The target was an SDR family NAD(P)-dependent oxidoreductase from Hyphomicrobiales.

Target sequence: MRLSGKTAIITGGGSGIGRASAVRFAAEGAFVALVDRDGDGARETLSMLRERGGDGSVRVGDVGDPTFAATTVAQVTATRGRLDVLMTAAGFSCGGTVVTTSPEDWDAVLRANVGGTWLWARAAVPIMQRQK

Starting binder: MSDDDDLSDEFDKASFVLIKDEDGIVFAVVFPDPDDPDLVIIVVVREDREVKVYDRKDAADVIVNVVAKVLS

A model of the two together, with the target as the first chain:
């Protein structure tokens, strides 16, 4: 168990590489806080890792929302006592081209992909730097 | 030609992994190889940059190995 006693936050943990990484982190003994706007996908990942003897939690929300990012990082850290890994794997395509993508869809893609990295790093790095 | 994927490569995302070791913050970037969908590129950034290409199906194992090595 190479990650025993470690705490990870994984955004985009409800599918894809985020899901696959969450299962692997938990298999190595990490507690995995799964974060995704798709609650059903995140809960499925939680079920998968728990079936394998792992542990974690789910928070559903918009990873591009500054308040959600800050409160999630703070809550996980307070509950677990530490934060060792931040993985930002959230993001999506709206399935269109430049011509067919609505302004609303474009904004959602940018917020999830760009904001879902910087906001989370901004919240997590000071905590990770303070802890041993 | 069927629309077999609504996801546009224009907005393909990178995954970022941040870890703290005793010397500071280490991070890795994982993103799809633009020329081969079965491959991913993983960049590990420490004092120097290490860049390697992996099969997409191995990406999670590579990520966990990098993380475990840094945190061990």
């Amino acid at each position: 168990m190479r990650l025993s006693g470690k705490t990870a936050i994984i955004t985009g943990g409800g599918s894809g590489i985020g899901r696959a990484s969450a299962v692997r982190f938990a298999a190595e003994g990490a507690f995995v806080a799964l974060v995704d706007r798709d609650g059903d996908g995140a809960r499925e990942t939680l079920s998968m890792l728990r079936e394998r003897g792992g542990d974690g939690s789910v928070r559903v929300g918009d990873v591009g929302d500054p308040t959600f990012a800050a409160t999630t990082v703070a809550q996980v850290t307070a509950t677990r006592g530490r934060l060792d890994v931040l993985m930002t794997a959230a993001g999506f395509s709206c399935g269109g081209t430049v011509v067919t993508t609505s302004p609303e869809d474009w904004d959602a893609v940018l917020r999830a992909n760009v904001g879902g990295t910087w906001l989370w790093a901004r919240a997590a790095v000071p905590i990770m730097q303070r802890q041993k | 030609m069927s629309d077999d994927d609504d996801l546009s490569d224009e907005f393909d995302k990178a995954s970022f992994v941040l870890i703290k070791d005793e010397d500071g913050i280490v991070f890795a970037v994982v993103f799809p190889d633009p020329d081969d969908p079965d491959l991913v590129i993983i960049v590990v950034v420490r004092e120097d940059r290490e860049v390697k290409v992996y099969d997409r199906k191995d990406a999670a194992d590579v990520i966990v190995n990098v993380v475990a090595k840094v945190l061990s």

All structures and binding outcomes described here were predicted by computation, and none was measured in an assay.

Predicted binding for the D6N/S8P variant was level with that of the parent, the best design so far and at this point the starting binder. Binder position 6 made no lasting contact with either side chain. The loop residue S8 had grazed target S93, whereas proline met target G16 in a shifted pose. The parent was kept.

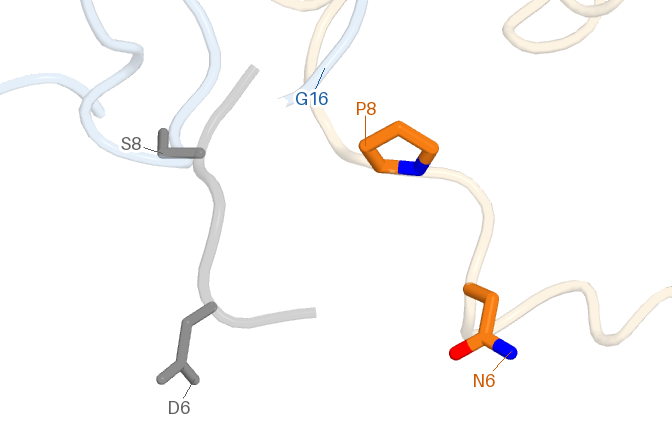
D6N/S8P near target G16, with the old binder overlaid on the new pose, old side chains in gray, new ones in orange and target residues in blue. Here and below, any dashes link polar atoms that lie close in one sampled model; the description keeps to bonds found in a majority of the models.

Per the model, binding moved downward after F16K/I19H. In the parent's first strand, F16 had formed a backbone hydrogen bond with target T88 and rested against T117, while I19 only brushed target D84 and M128. The variant could not be placed reliably and was dropped. A charge replacing the aromatic ring may have been costly, although neither mutation was tested alone.

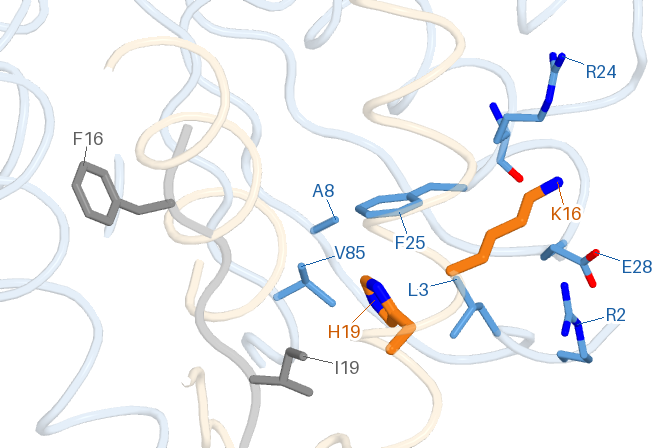
F16K/I19H overlaid on the parent's pose, with target R2, L3, R24, F25 and V85 among the residues drawn.

For modelled binding, F11S/I25Q/I63L was neutral. Binder position 11 had no stable contact before or after, and Q25 in the second strand settled against target V125. In the helix, I63 had touched target I17 and F25, while leucine kept only I17 in a shifted pose. A nonpolar residue of equal size seemed tolerable there, but the parent stayed.

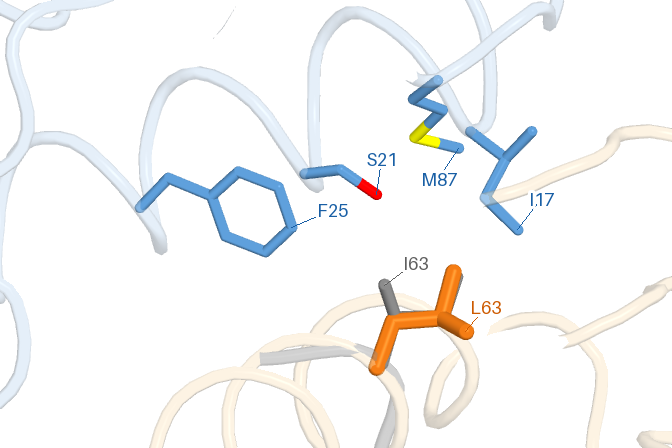
I63L among target I17, S21, F25 and M87.

A14I/V67I was predicted to be binding-neutral and was not adopted. Binder position 14 only skimmed target T88 with either residue. I67 met the same hydrophobic target residues as valine, L3, F25 and V85, so its extra carbon found no new partner.

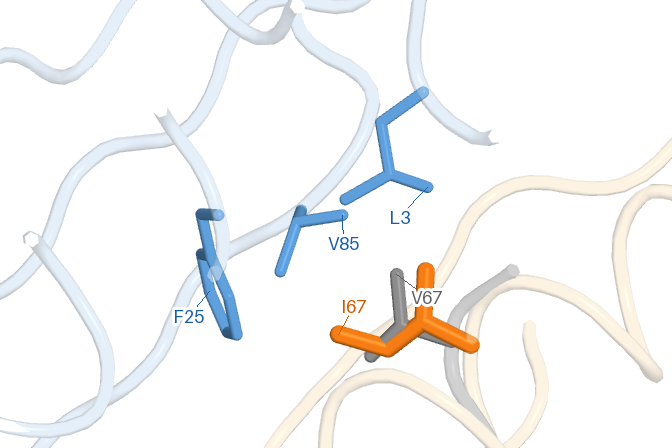
V67I beside target L3, F25 and V85.

D6E/L7Y produced essentially unaltered binding in the calculation. Binder residue 6 remained free of the target, and tyrosine gave up the contact that L7 had made with target S93. That loop contact appeared dispensable, and the parent was unchanged.

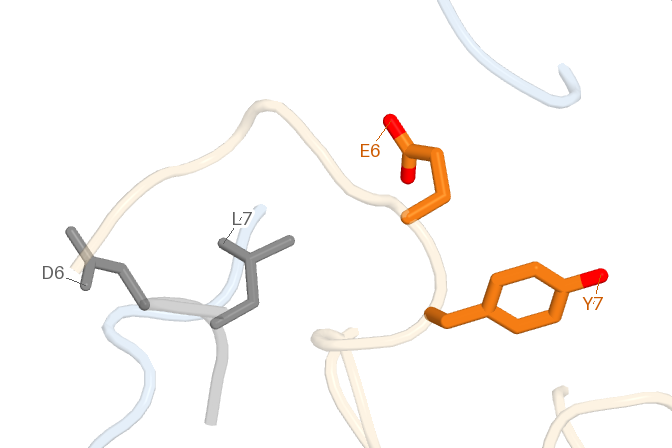
D6E/L7Y with the old binder overlaid on the new pose and no target residue near enough to be drawn.

Computationally, the binder carrying E10Q/A60R bound comparably to the parent. Its position 10 had no persistent partner in either form. On the helix, A60 had touched target A20, and the longer arginine also reached target R24. The added contact paired like charges, which may have offset its value. Neither mutation was retained.

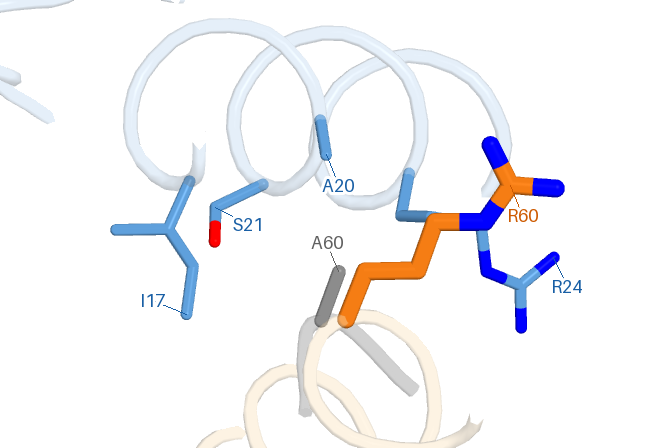
A60R near target I17, A20, S21 and R24.

Predicted binding strength for the K13E/R56D variant was higher than for the parent. Binder loop residue 13 lost its contact with target G91, and helix residue 56 touched nothing consistently before or after. Binder K20 gained a backbone hydrogen bond to target D84, but that bond had also appeared in neutral variants, so the contacts did not explain the gain. This variant became the parent.

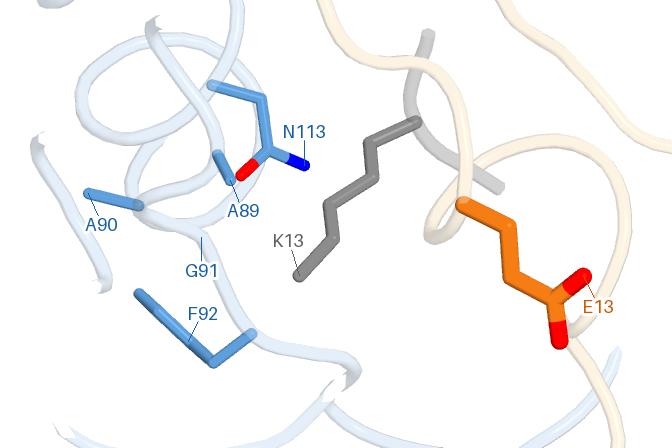
K13E near target A89, A90, G91, F92 and N113.

After L18K/L71E, modelled binding declined. Binder L18 had paired with the backbone of target L86 and nestled against L86 and A121, while L71, at the end of the helix, had touched target K6. No dependable pose emerged, and the variant was discarded. Both mutations replaced leucine with a charged residue, and the nonpolar surroundings of position 18 seemed particularly unsuited to one.

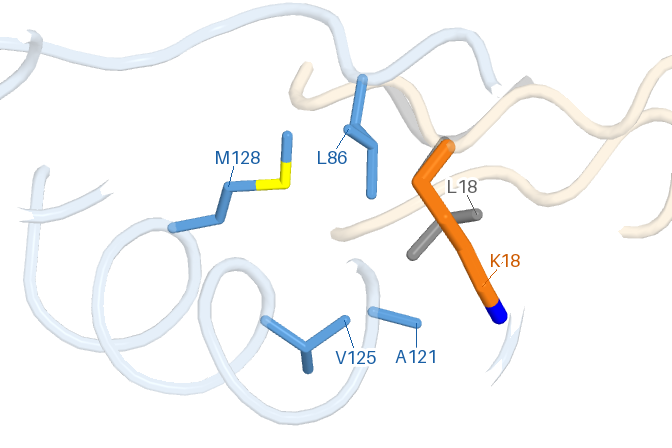
L18K among target L86, A121, V125 and M128.

S15A/V43R/D61R was strongly beneficial for predicted binding. In a shifted pose, A15 in the binder's first strand sat against target A89, where serine had made only glancing contacts, and binder D56 reached target G16 and I17. Binder position 43 stayed out of contact. D61R exchanged a salt bridge with target R24 for a close approach of like charges, ordinarily a penalty. The new seating may have outweighed it, but no single mutation could be credited. All three were carried forward.

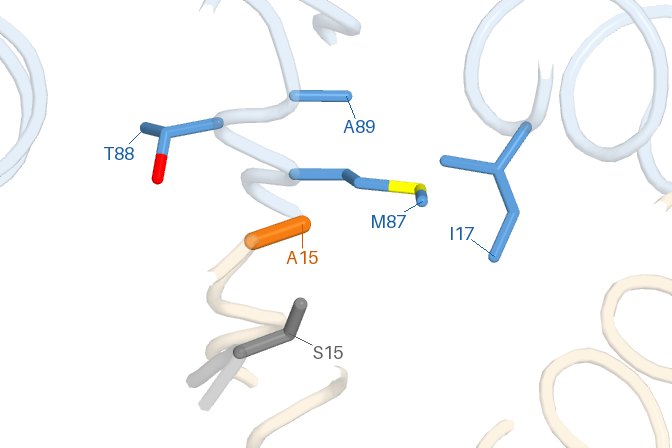
S15A beside target I17, M87, T88 and A89.

In the model, F11A/I19K greatly hindered binding. Binder F11 had by now come to lie against target V98, a contact that alanine lost. K19 gained a backbone hydrogen bond with target D84 and bonds to the backbones of M128 and Q131. However, the pose shifted, binder A15 replaced F16 as the partner of target T88, and binder V17 left target M87. The strand had apparently slipped out of register, which new polar bonds did not make up for. The parent was kept.

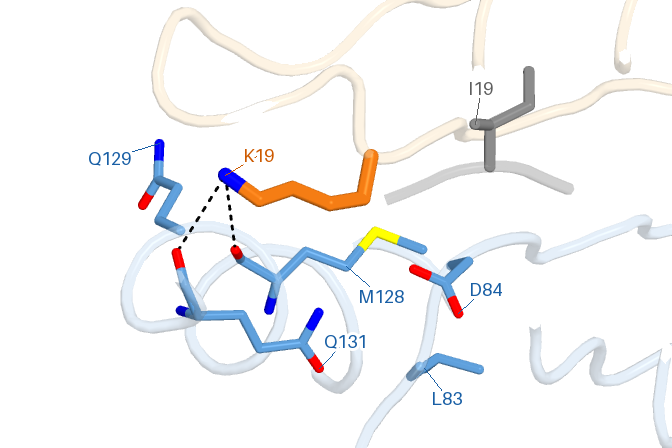
I19K near target L83, D84, M128, Q129 and Q131, with the old binder overlaid on the new pose.

What V64A/N65H produced was about the same predicted binding as before. On the binder's helix, alanine kept valine's contact with target F25 while releasing R24, and histidine preserved asparagine's hydrogen bond to target R2. Both positions thus held on to a partner, and the parent remained in place.

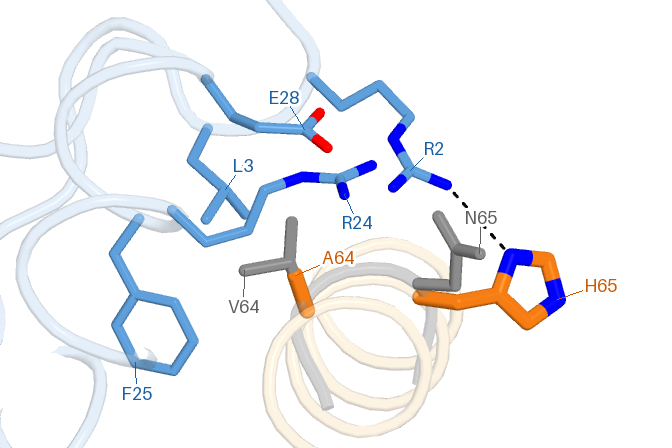
V64A/N65H facing target R2, L3, R24, F25 and E28.

The binder carrying R46L/I63R was computed to bind very unfavorably compared with the parent. Its loop residue R46 had lacked a regular partner, whereas I63 had rested on target I17 and F25. The variant had no trustworthy pose and was rejected. Since leucine had been tolerated at position 63, forcing a charge into this hydrophobic patch was the likelier cause.

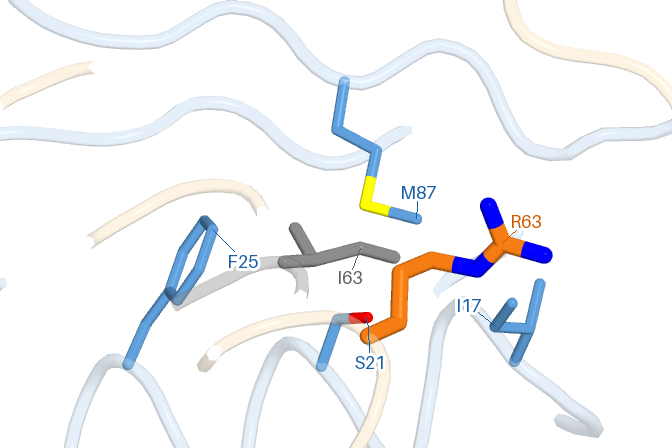
I63R overlaid on the parent's pose, with target I17, S21, F25 and M87.

Binding strength for the I25Q/I63V/L71M variant was predicted to be far lower than for the parent. Binder Q25 kept target V125 but lost M128 and Q129, and the shorter V63 kept target F25 but lost I17. Binder M71 added target L3 and D84 to the existing K6 contact. I25Q had appeared in a neutral variant of an earlier parent, so suspicion fell partly on the loss of bulk at 63, though the effects could not be separated. None was kept.

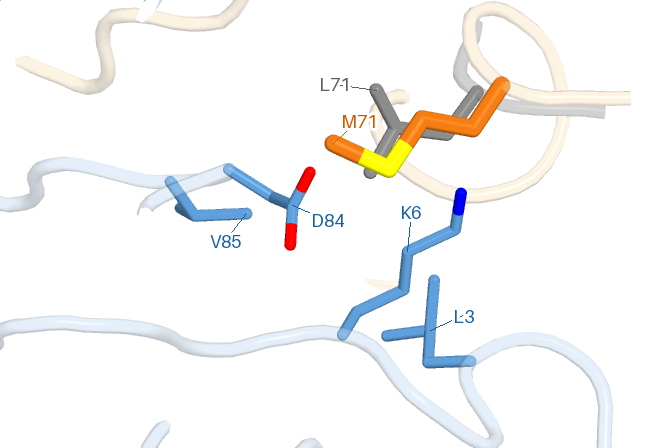
L71M among target L3, K6, D84 and V85.

Per the model, D6M/V64A moved binding upward. Binder M6 made no lasting contact, and A64 again kept target F25 while releasing R24. Binder R61 now lay against target R24, and binder L18 regained target A121. The smaller residue may have let the helix settle, but V64A had been neutral alongside N65H, so it could not take the credit alone. The variant became the new parent.

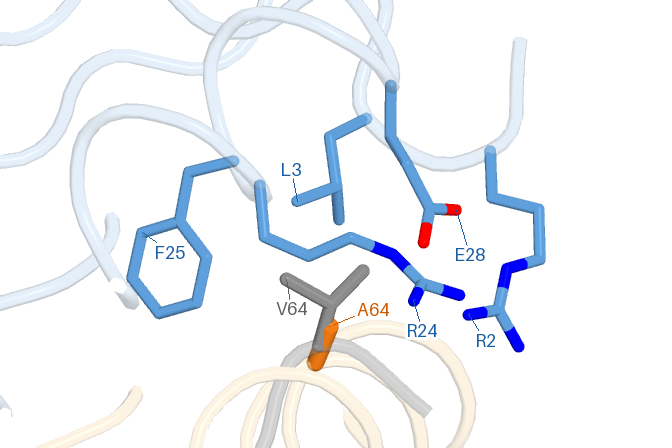
V64A near target R2, L3, R24, F25 and E28.

For predicted binding, E10R/L71F was detrimental. Binder E10 had come to touch target T97, and arginine lost that contact. Binder F71 added target L3 and V85 to K6 and D84, but binder K20 lost its backbone bond to D84, and binder F16 lost one hydrogen bond to target T88. The bulky ring may have disturbed the neighboring strand pairing. The variant was set aside.

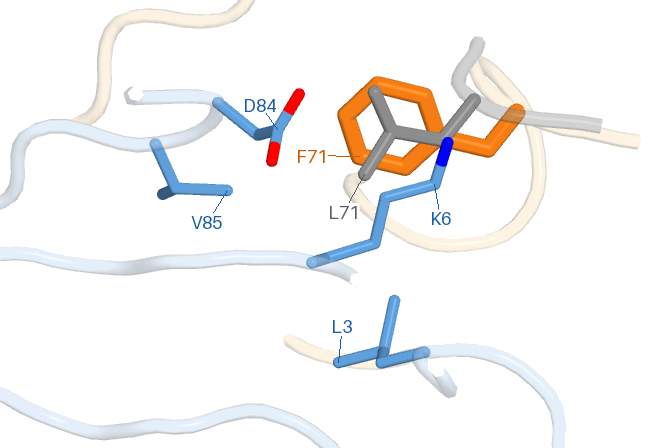
L71F among target L3, K6, D84 and V85.

L18S/N65W was expected to hinder binding severely. Binder S18 kept the backbone bond to target L86 but lost leucine's side-chain packing with L86 and A121. Binder W65 scarcely reached target R2 and lost the hydrogen bond to it, and the pose shifted. Together with the L18K variant, this suggested that position 18 needed a hydrophobic side chain as well as backbone pairing, though both variants carried a second mutation. The parent stood.

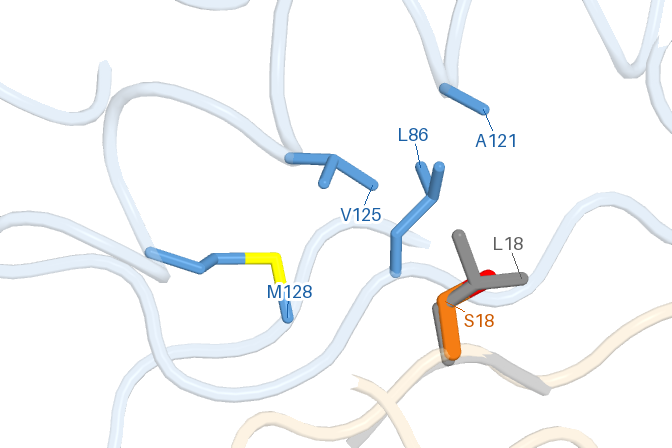
L18S among target L86, A121, V125 and M128.

F16V/I25V produced weaker modelled binding. The ring of binder F16 had spanned target W106, V109, V114 and T117, whereas valine reached only T117 while staying paired with T88. Binder V25 traded target M128 and Q129 for V125, and in the shifted pose binder F27 left target W106. Smaller side chains apparently underfilled this broad hydrophobic surface, and the variant was not adopted.

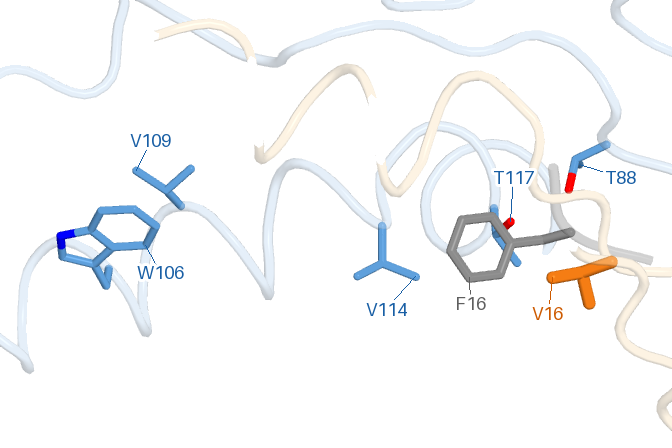
F16V facing target T88, W106, V109, V114 and T117.

The best design overall was therefore the D6M/V64A variant, which carried D6M/K13E/S15A/V43R/R56D/D61R/V64A relative to the start. It had a confidently modelled interface and was predicted to bind far better than the starting binder.

Final binder: MSDDDMLSDEFDEAAFVLIKDEDGIVFAVVFPDPDDPDLVIIRVVREDREVKVYDDKDAARVIANVVAKVLS

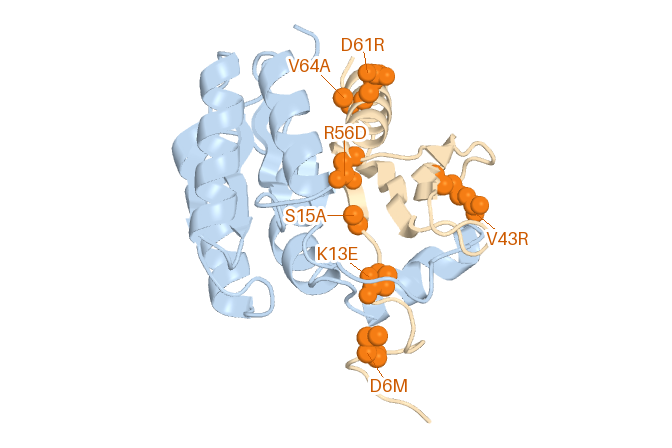
The final complex, with the target in pale blue, the binder in pale orange and side chains that differ from the start as orange spheres.

The predictions favored a binder whose first strand paired in register with the target's, through backbone bonds from binder F16, L18 and K20 to target T88, L86 and D84. They favored a large aromatic residue at binder position 16, facing target W106, V109, V114 and T117, and a substantial aliphatic one at 18, facing target L86 and A121. Binder F27 and V29 added nonpolar cover over target W106.

On the binder's helix, the preferred residues were isoleucine or leucine at 63 by target I17, valine or isoleucine at 67 by target L3, F25 and V85, a hydrogen-bonding residue at 65 for target R2, and leucine at 71. Alanine sufficed at 15 and 64, and the salt bridge to target R24 was dispensable.

Although mutations were always tested in groups, the predictions argued against charged or smaller residues at binder positions 16, 18 and 63, and against basic residues at 19. Extra contacts were of little use when they came at the expense of the strand pairing.